# Editing a minibinder against a DUF2004 protein

The target was a DUF2004 domain-containing protein from Nocardiaceae.

Target sequence: MTTHSGSAIVDETLGTFVRGHHILSDGVRLDDDYFSLTRNIDGRDVGFIAHSVDSDAVRGMLPRLHHVFDQLQRLHRQAAEAVVYEFSEDPTSTEELDDALRDLALDAVEVFPDNEVVLDLADTCGSHFMDGYWPAVRFNGDDNVVKVTVES

Starting binder: SGLETQKKIFEDFVHVLKWNVDKSKRFSGDLKVALKATGNQFLEQIAAAKDMDSLVKLNAKFLALKEKYFQNLKGSQAEYEAAQ

None of these binders was made or tested, so every structure and outcome here is a prediction.

1. G2I/I9L/L55H/K66L greatly underperformed in silico against the starting design, which remained the reference (the best design so far). In that binder, Ile9 of helix 1 rested against the target's Tyr133 and Val150, while Leu55 and Lys66 of helix 3 met target Met130 and Ser152, respectively. Binder Gly2 had no regular partner. The variant could not be placed reliably, and no single edit could be blamed.

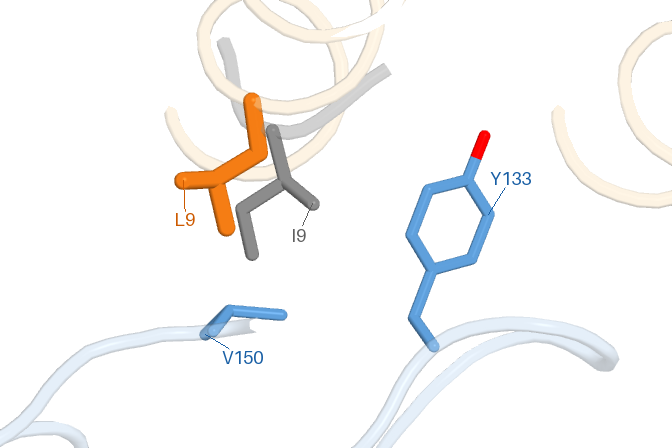
I9L overlaid on the reference pose, with the old side chain gray, the new one orange and target Tyr133 and Val150 blue. Throughout, dashed lines are the polar contacts of just the one model drawn; the discussion ignores those that don't recur across predictions.

2. M52Q/K66S was strongly disfavored by the calculation. On binder helix 3, Met52 had leaned on the target's Met130, and Lys66 had hydrogen-bonded to target Ser152. Glutamine is more polar than methionine and serine much shorter than lysine, so either could explain why no clear binding mode emerged.

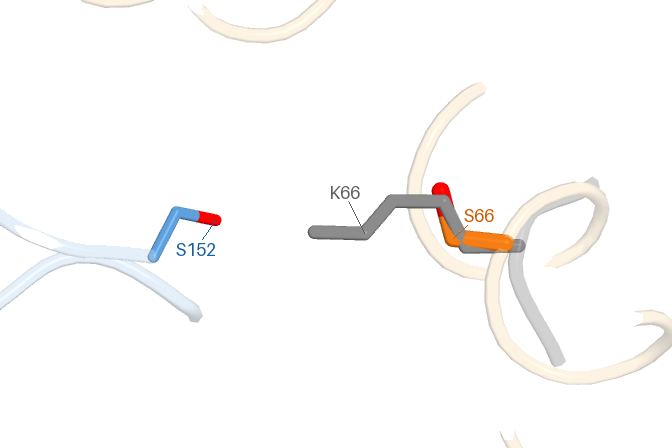
K66S near target Ser152, superimposed on the reference pose.

3. T5I/Q6E underperformed in silico, with an uncertain placement. On binder helix 1, Thr5 had only grazed the target's Phe87, but Gln6 had hydrogen-bonded to the backbone of target His128. Glutamate adds a charge and lacks glutamine's hydrogen-bond donor, which may suit that backbone poorly.

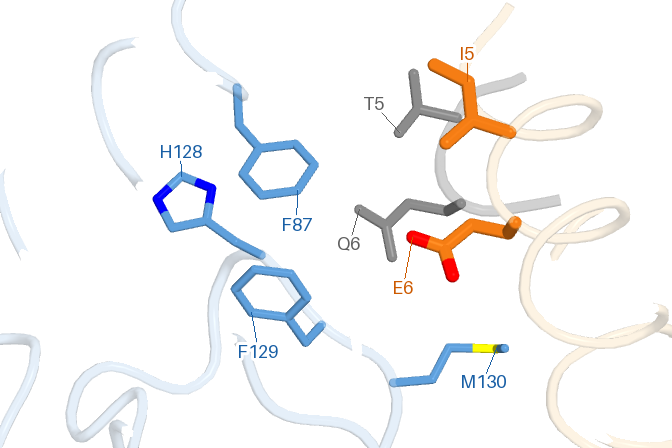
T5I/Q6E with target Phe87, His128, Phe129 and Met130.

4. Q6V/L73Y was heavily disfavored, and its position on the target was unresolved. Valine's side chain could not reproduce the bond from binder Gln6 to the target's His128 backbone. That seemed the likelier cost, since Leu73, in a binder loop, had merely brushed target Leu24.

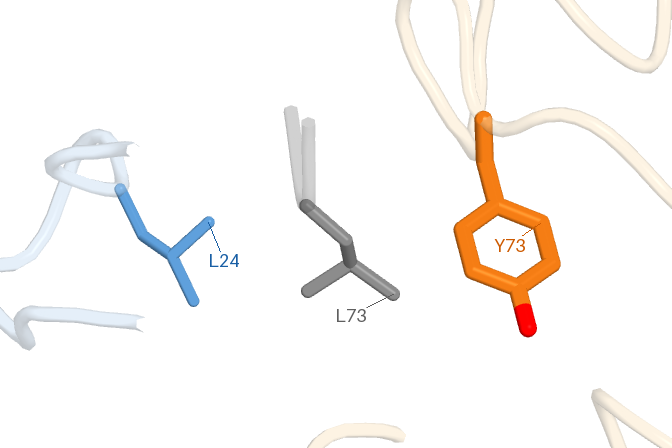
L73Y beside target Leu24, overlaid on the reference pose.

5. With I9Y/Y80N, the binder underperformed by a wide margin and found no dependable fit. Its Tyr80, on helix 4, had made no lasting contact, whereas its Ile9 had nestled against target Tyr133 and Val150. A tyrosine ring may have been too bulky for that spot.

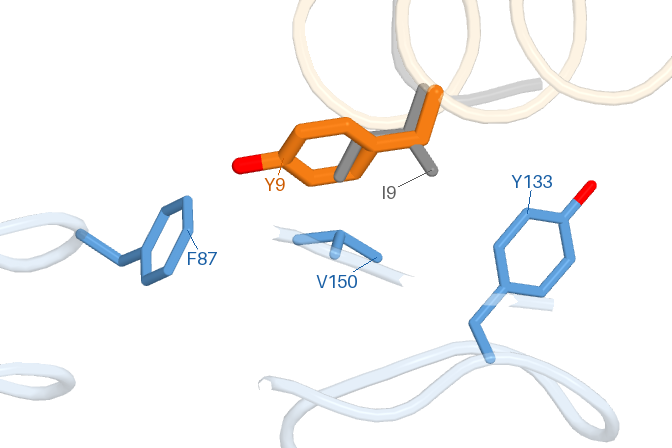
I9Y among target Phe87, Tyr133 and Val150.

6. I9S/F13H/L55V/V56F was disfavored by the calculation. The binder's Ile9 and Phe13 had both covered target Tyr133 and Val150, while its Leu55 and Val56 lay against target Met130. Reshaping both hydrophobic patches at once probably spoiled the fit, but no trustworthy complex was available to show how.

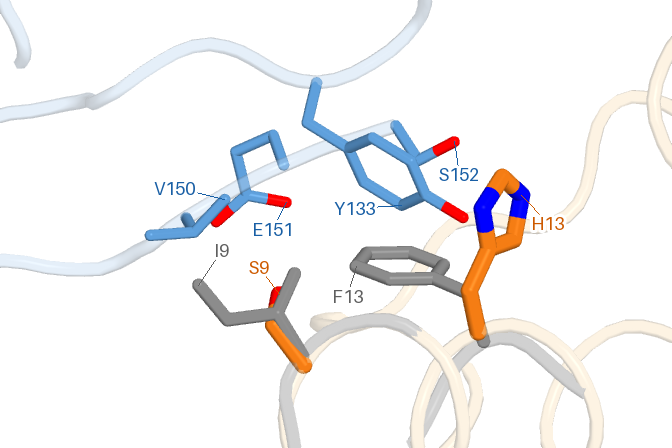
I9S/F13H on the reference pose, with target Tyr133, Val150, Glu151 and Ser152.

7. F13Y/K66H underperformed severely in silico, leaving the binding mode unclear. Binder Phe13 had sat against target Tyr133, Val150, Glu151 and Ser152, where an added hydroxyl might have lacked room. Histidine might also have been too short to replace binder Lys66 in its bond to target Ser152.

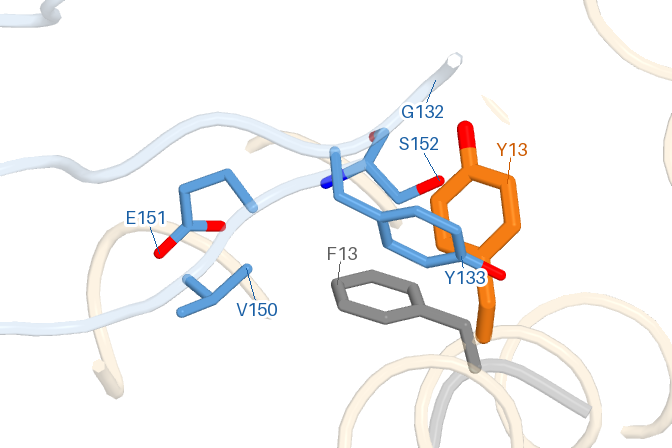
F13Y overlaid on the reference pose, near target Tyr133, Val150, Glu151 and Ser152.

8. G2Y/F13H outperformed the reference in silico and took its place. Binder Tyr2 reached the target's His128, where glycine had offered nothing. Binder His13 stayed against target Tyr133, Glu151 and Ser152 and added hydrogen bonds to Ser152 and the Val150 backbone, suggesting that a compact polar ring suited this site. The binder's Ala78 backbone also gained a bond to target Glu151. Either edit, or both, could have driven the gain.

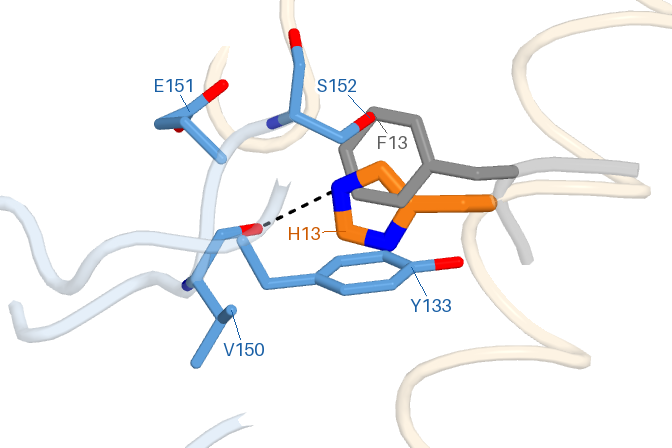
F13H with target Tyr133, Val150, Glu151 and Ser152.

9. N20V/N72G/S76R/E81L was strongly favored by the calculation and became the reference. In the binder's loop, Ser76 had only skimmed target Glu151, whereas Arg76 lay against it and formed a salt bridge with target Glu110. Binder Gln77 gained a bond to the target's Val150 backbone, although binder His13 and Arg26 lost their links to target Ser152 and Asp26. N72G gave up contact with target Leu24, E81L removed a salt bridge to target Lys147, and binder position 20 had no steady partner before or after. Arginine looked well matched to the acidic patch, but its contribution was not isolated.

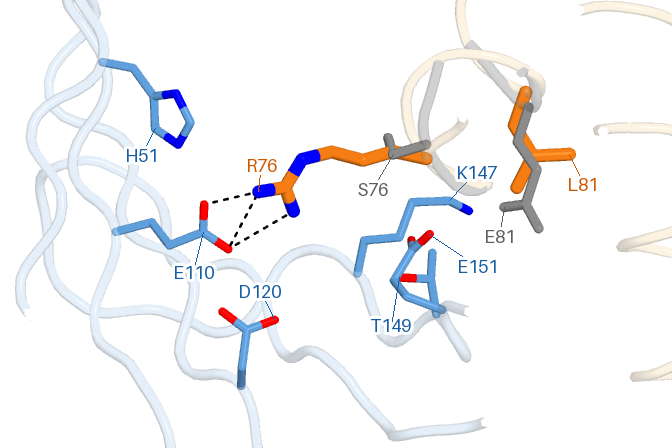
S76R/E81L with target residues including Glu110, Lys147, Thr149 and Glu151.

10. R76H/A78G came out about level with the reference and was not kept. The binder lost Arg76's salt bridge to target Glu110, along with the hold of its Gln77 and Ala78 on the target strand from Thr149 to Glu151. New hydrogen bonds, from binder His13 to target Ser152 and from the binder's Glu67 backbone to target Ser25, may have compensated.

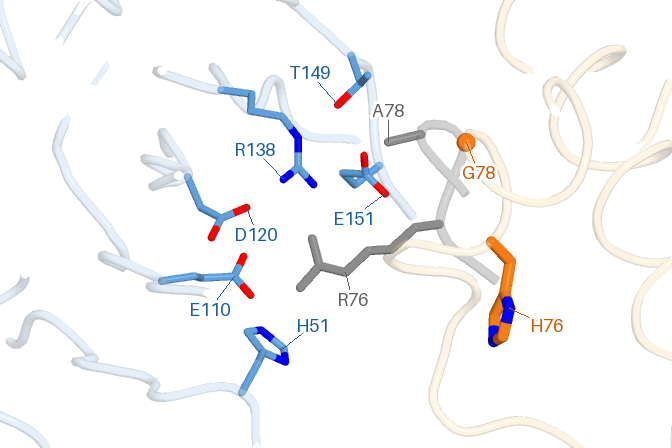
R76H/A78G near target Glu110, Arg138, Thr149 and Glu151.

11. Y2R/M52L underperformed in silico. Binder Arg2 exchanged tyrosine's contact with target His128 for a bond to the target's Ser127 backbone. Binder Leu52 did not keep methionine's contact with target Met130, and binder Gln6 lost its bond to that residue's backbone. A looser fit around Met130 was a plausible cause.

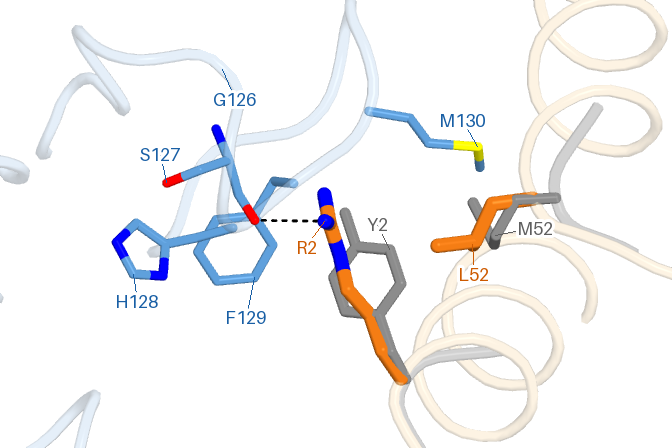
Y2R/M52L along the target loop from Gly126 to Met130.

12. Q6I/H13N/M52L/Q77L was sharply disfavored, with no credible placement. Binder Gln6 had bonded to the backbone of target His128 and Met130, and binder His13 and Gln77 to that of target Val150. Isoleucine and leucine side chains cannot form such bonds, and asparagine lacks histidine's ring. Together with the edit to binder Met52, beside target Met130, this probably disturbed too many anchors.

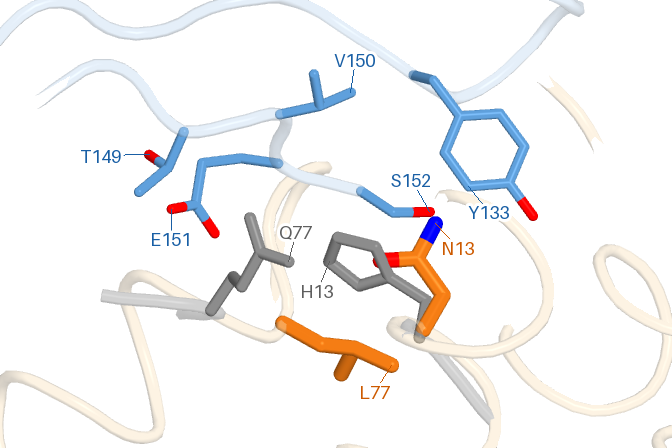
H13N/Q77L superimposed on the reference pose, with target Tyr133 and Thr149 through Ser152.

13. L55F/L63A greatly underperformed, and the calculation settled on no clear complex. On binder helix 3, Leu55 had touched target Met130 and Leu63 had touched target Gly132. Phenylalanine may have crowded the first site, or alanine may have left a gap at the second.

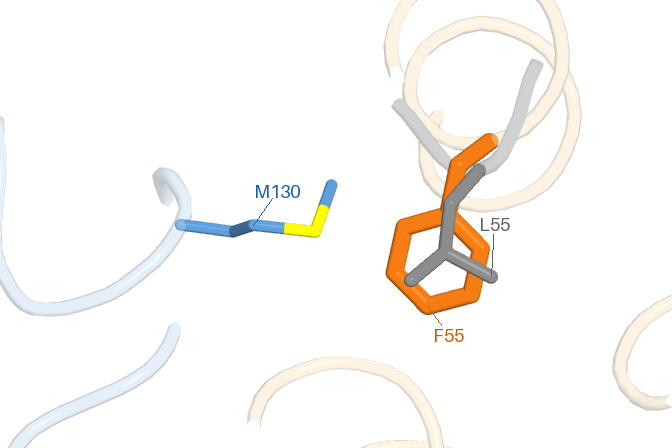
L55F next to target Met130.

14. Q71V/R76E was strongly disfavored by the calculation, and the binder shifted on the target. Its Val71 met target His22, where glutamine had lightly touched target Leu24 and Ser25. Binder Glu76 lost the salt bridge to target Glu110 and only grazed target Asp33, while binder Gln77 let go of the target strand. Repulsion from the target's Glu110 and Glu151 could account for the move.

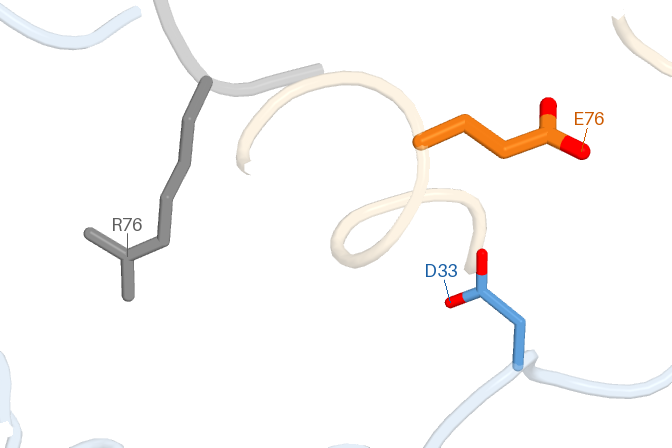
R76E near target Asp33, with the reference binder overlaid on the variant's pose.

15. I9Q/L63G/R76E/A78T underperformed by a large margin. Binder Gln9 kept target Val150 but lost isoleucine's contacts with Phe129 and Tyr133, and binder Gly63 no longer reached target Gly132. The binder's Glu76 found no partner, and its Thr78 lacked alanine's backbone bond to target Glu151. Lost hydrophobic contact and an unsuitable charge probably both contributed.

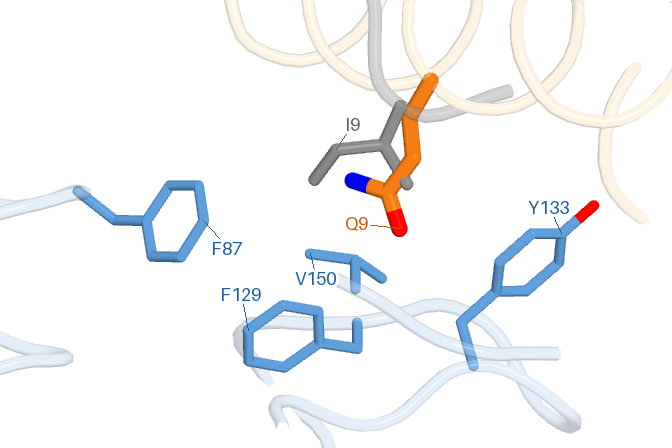
I9Q among target Phe87, Phe129, Tyr133 and Val150.

16. Y2F/S54A/Q71P/R76S was disfavored. Binder Phe2 kept target His128 and added Ser127, binder Pro71 settled against target Leu24, and binder position 54 stayed out of contact. The binder's Ser76 traded the salt bridge to target Glu110 for a backbone bond to target Glu151. Binder Gln77 lost touch with target Thr149, but the preceding loop gained contacts with target Trp134 and Ser152. These mixed changes did not clearly explain the decline.

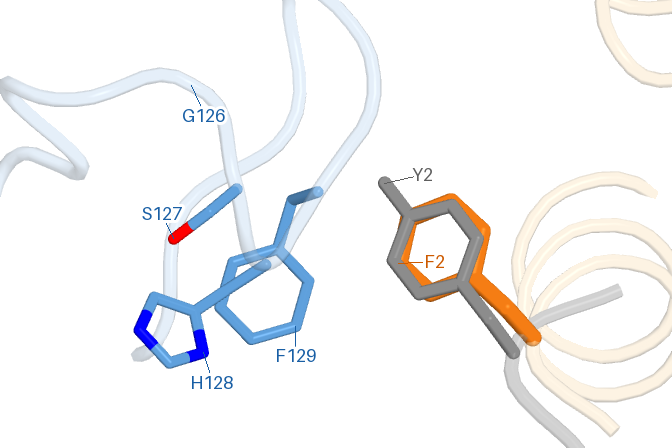
Y2F beside target Gly126, Ser127, His128 and Phe129.

17. G75F/R76S outperformed in silico and was carried forward as the reference. Binder Gly75 had scarcely reached target Glu151, whereas Phe75 formed a backbone-to-backbone hydrogen bond with target Ser152. Binder Ser76 bonded to target Glu151, and binder Lys74 took over arginine's salt bridge to target Glu110. The binder's His13 regained its bond to target Ser152, and its Leu73 met target Leu30. Since the phenylalanine engaged through its backbone, the benefit may have come from a better loop shape.

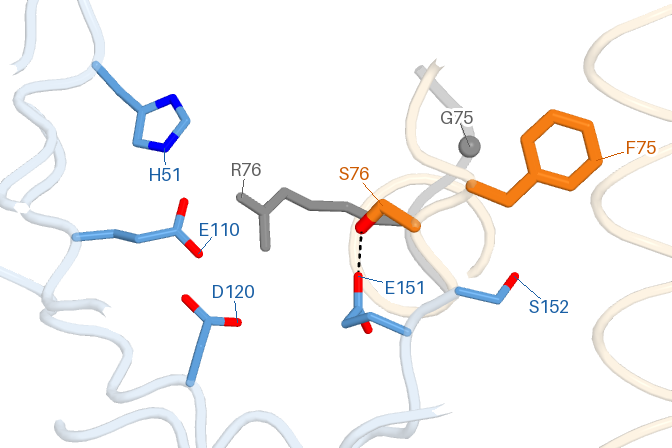
G75F/R76S with target residues including Glu110, Glu151 and Ser152.

18. Y2F/A78S made little difference to the calculation, so the reference stood. Binder Phe2 preserved the contact with target His128 and added Ser127, suggesting that tyrosine's hydroxyl was dispensable. Binder Ser78 retained alanine's contacts with target Thr149 and Glu151, and its extra hydrogen bond to target Arg138 brought no evident gain.

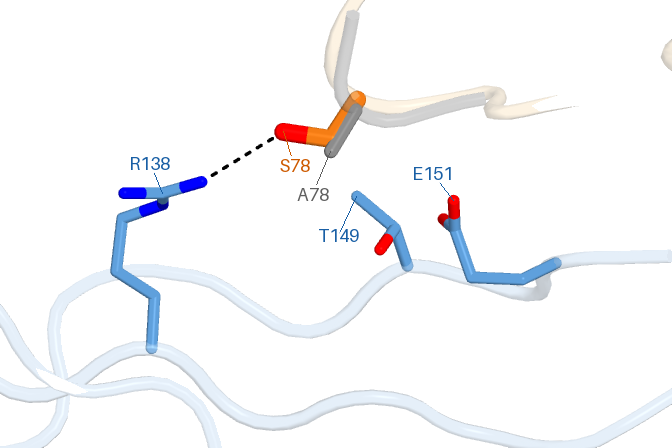
A78S with target Arg138, Thr149 and Glu151.

19. Q77Y/A78S roughly matched the reference in silico and was not adopted. Binder Tyr77 kept contact with target Thr149 and a backbone bond to target Glu151, but lost glutamine's bond to target Val150. Binder Ser78 no longer rested on target Thr149, and binder Lys74 lost its salt bridges to target Glu110 and Glu151. The contacts did not reveal why these losses cost so little.

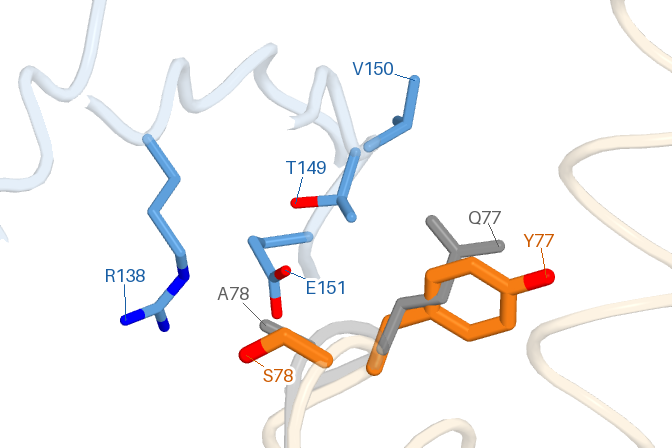
Q77Y/A78S with target Arg138, Thr149, Val150 and Glu151.

The best design overall was variant 17, which the calculation strongly favored over the start and modelled with a confident interface. It carried G2Y/F13H/N20V/N72G/G75F/E81L, with position 76 back at its original serine.

Final binder: SYLETQKKIFEDHVHVLKWVVDKSKRFSGDLKVALKATGNQFLEQIAAAKDMDSLVKLNAKFLALKEKYFQGLKFSQAEYLAAQ

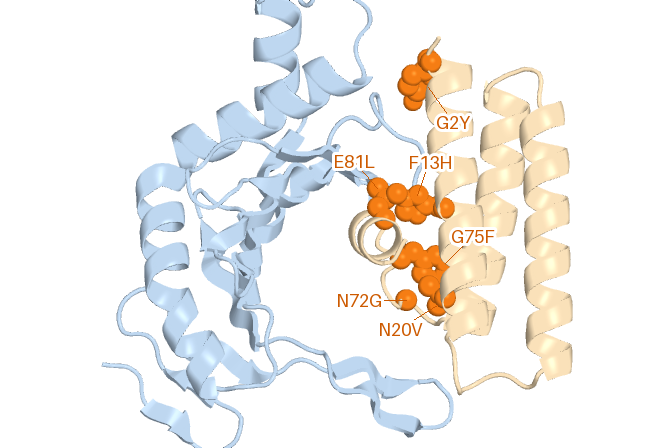
The final complex, with the target pale blue, the binder pale orange and side chains that differ from the start as orange spheres.

For this target, the predictions favored a hydrophobic center edged with hydrogen bonds, many to the target's backbone. The binder's Phe10, Met52, Leu55 and Val56 surrounded target Met130, and its Ile9 fitted against target Phe129, Tyr133 and Val150. Neutral amides at binder positions 6 and 59 bonded to the target loop from His128 to Tyr133. An aromatic ring at binder position 2 covered target His128, and histidine at position 13 combined ring contact with bonds to target Val150 and Ser152.

Binder residues 71 to 78 extended the interface, with Gln71 and Leu73 near target His22, Lys74 and Ser76 at the acidic Glu110 and Glu151 patch, and Phe75, Gln77 and Ala78 along the target's C-terminal residues. This stretch tolerated more variety, perhaps because many of its bonds used the binder's backbone.

The calculation disfavored variants that put glutamate at binder position 76, replaced the binder's Gln6, Ile9, Met52 or Lys66, or resized its Leu55 or Leu63. Those edits always came with others, so they mark changes to avoid without establishing the cost of each one.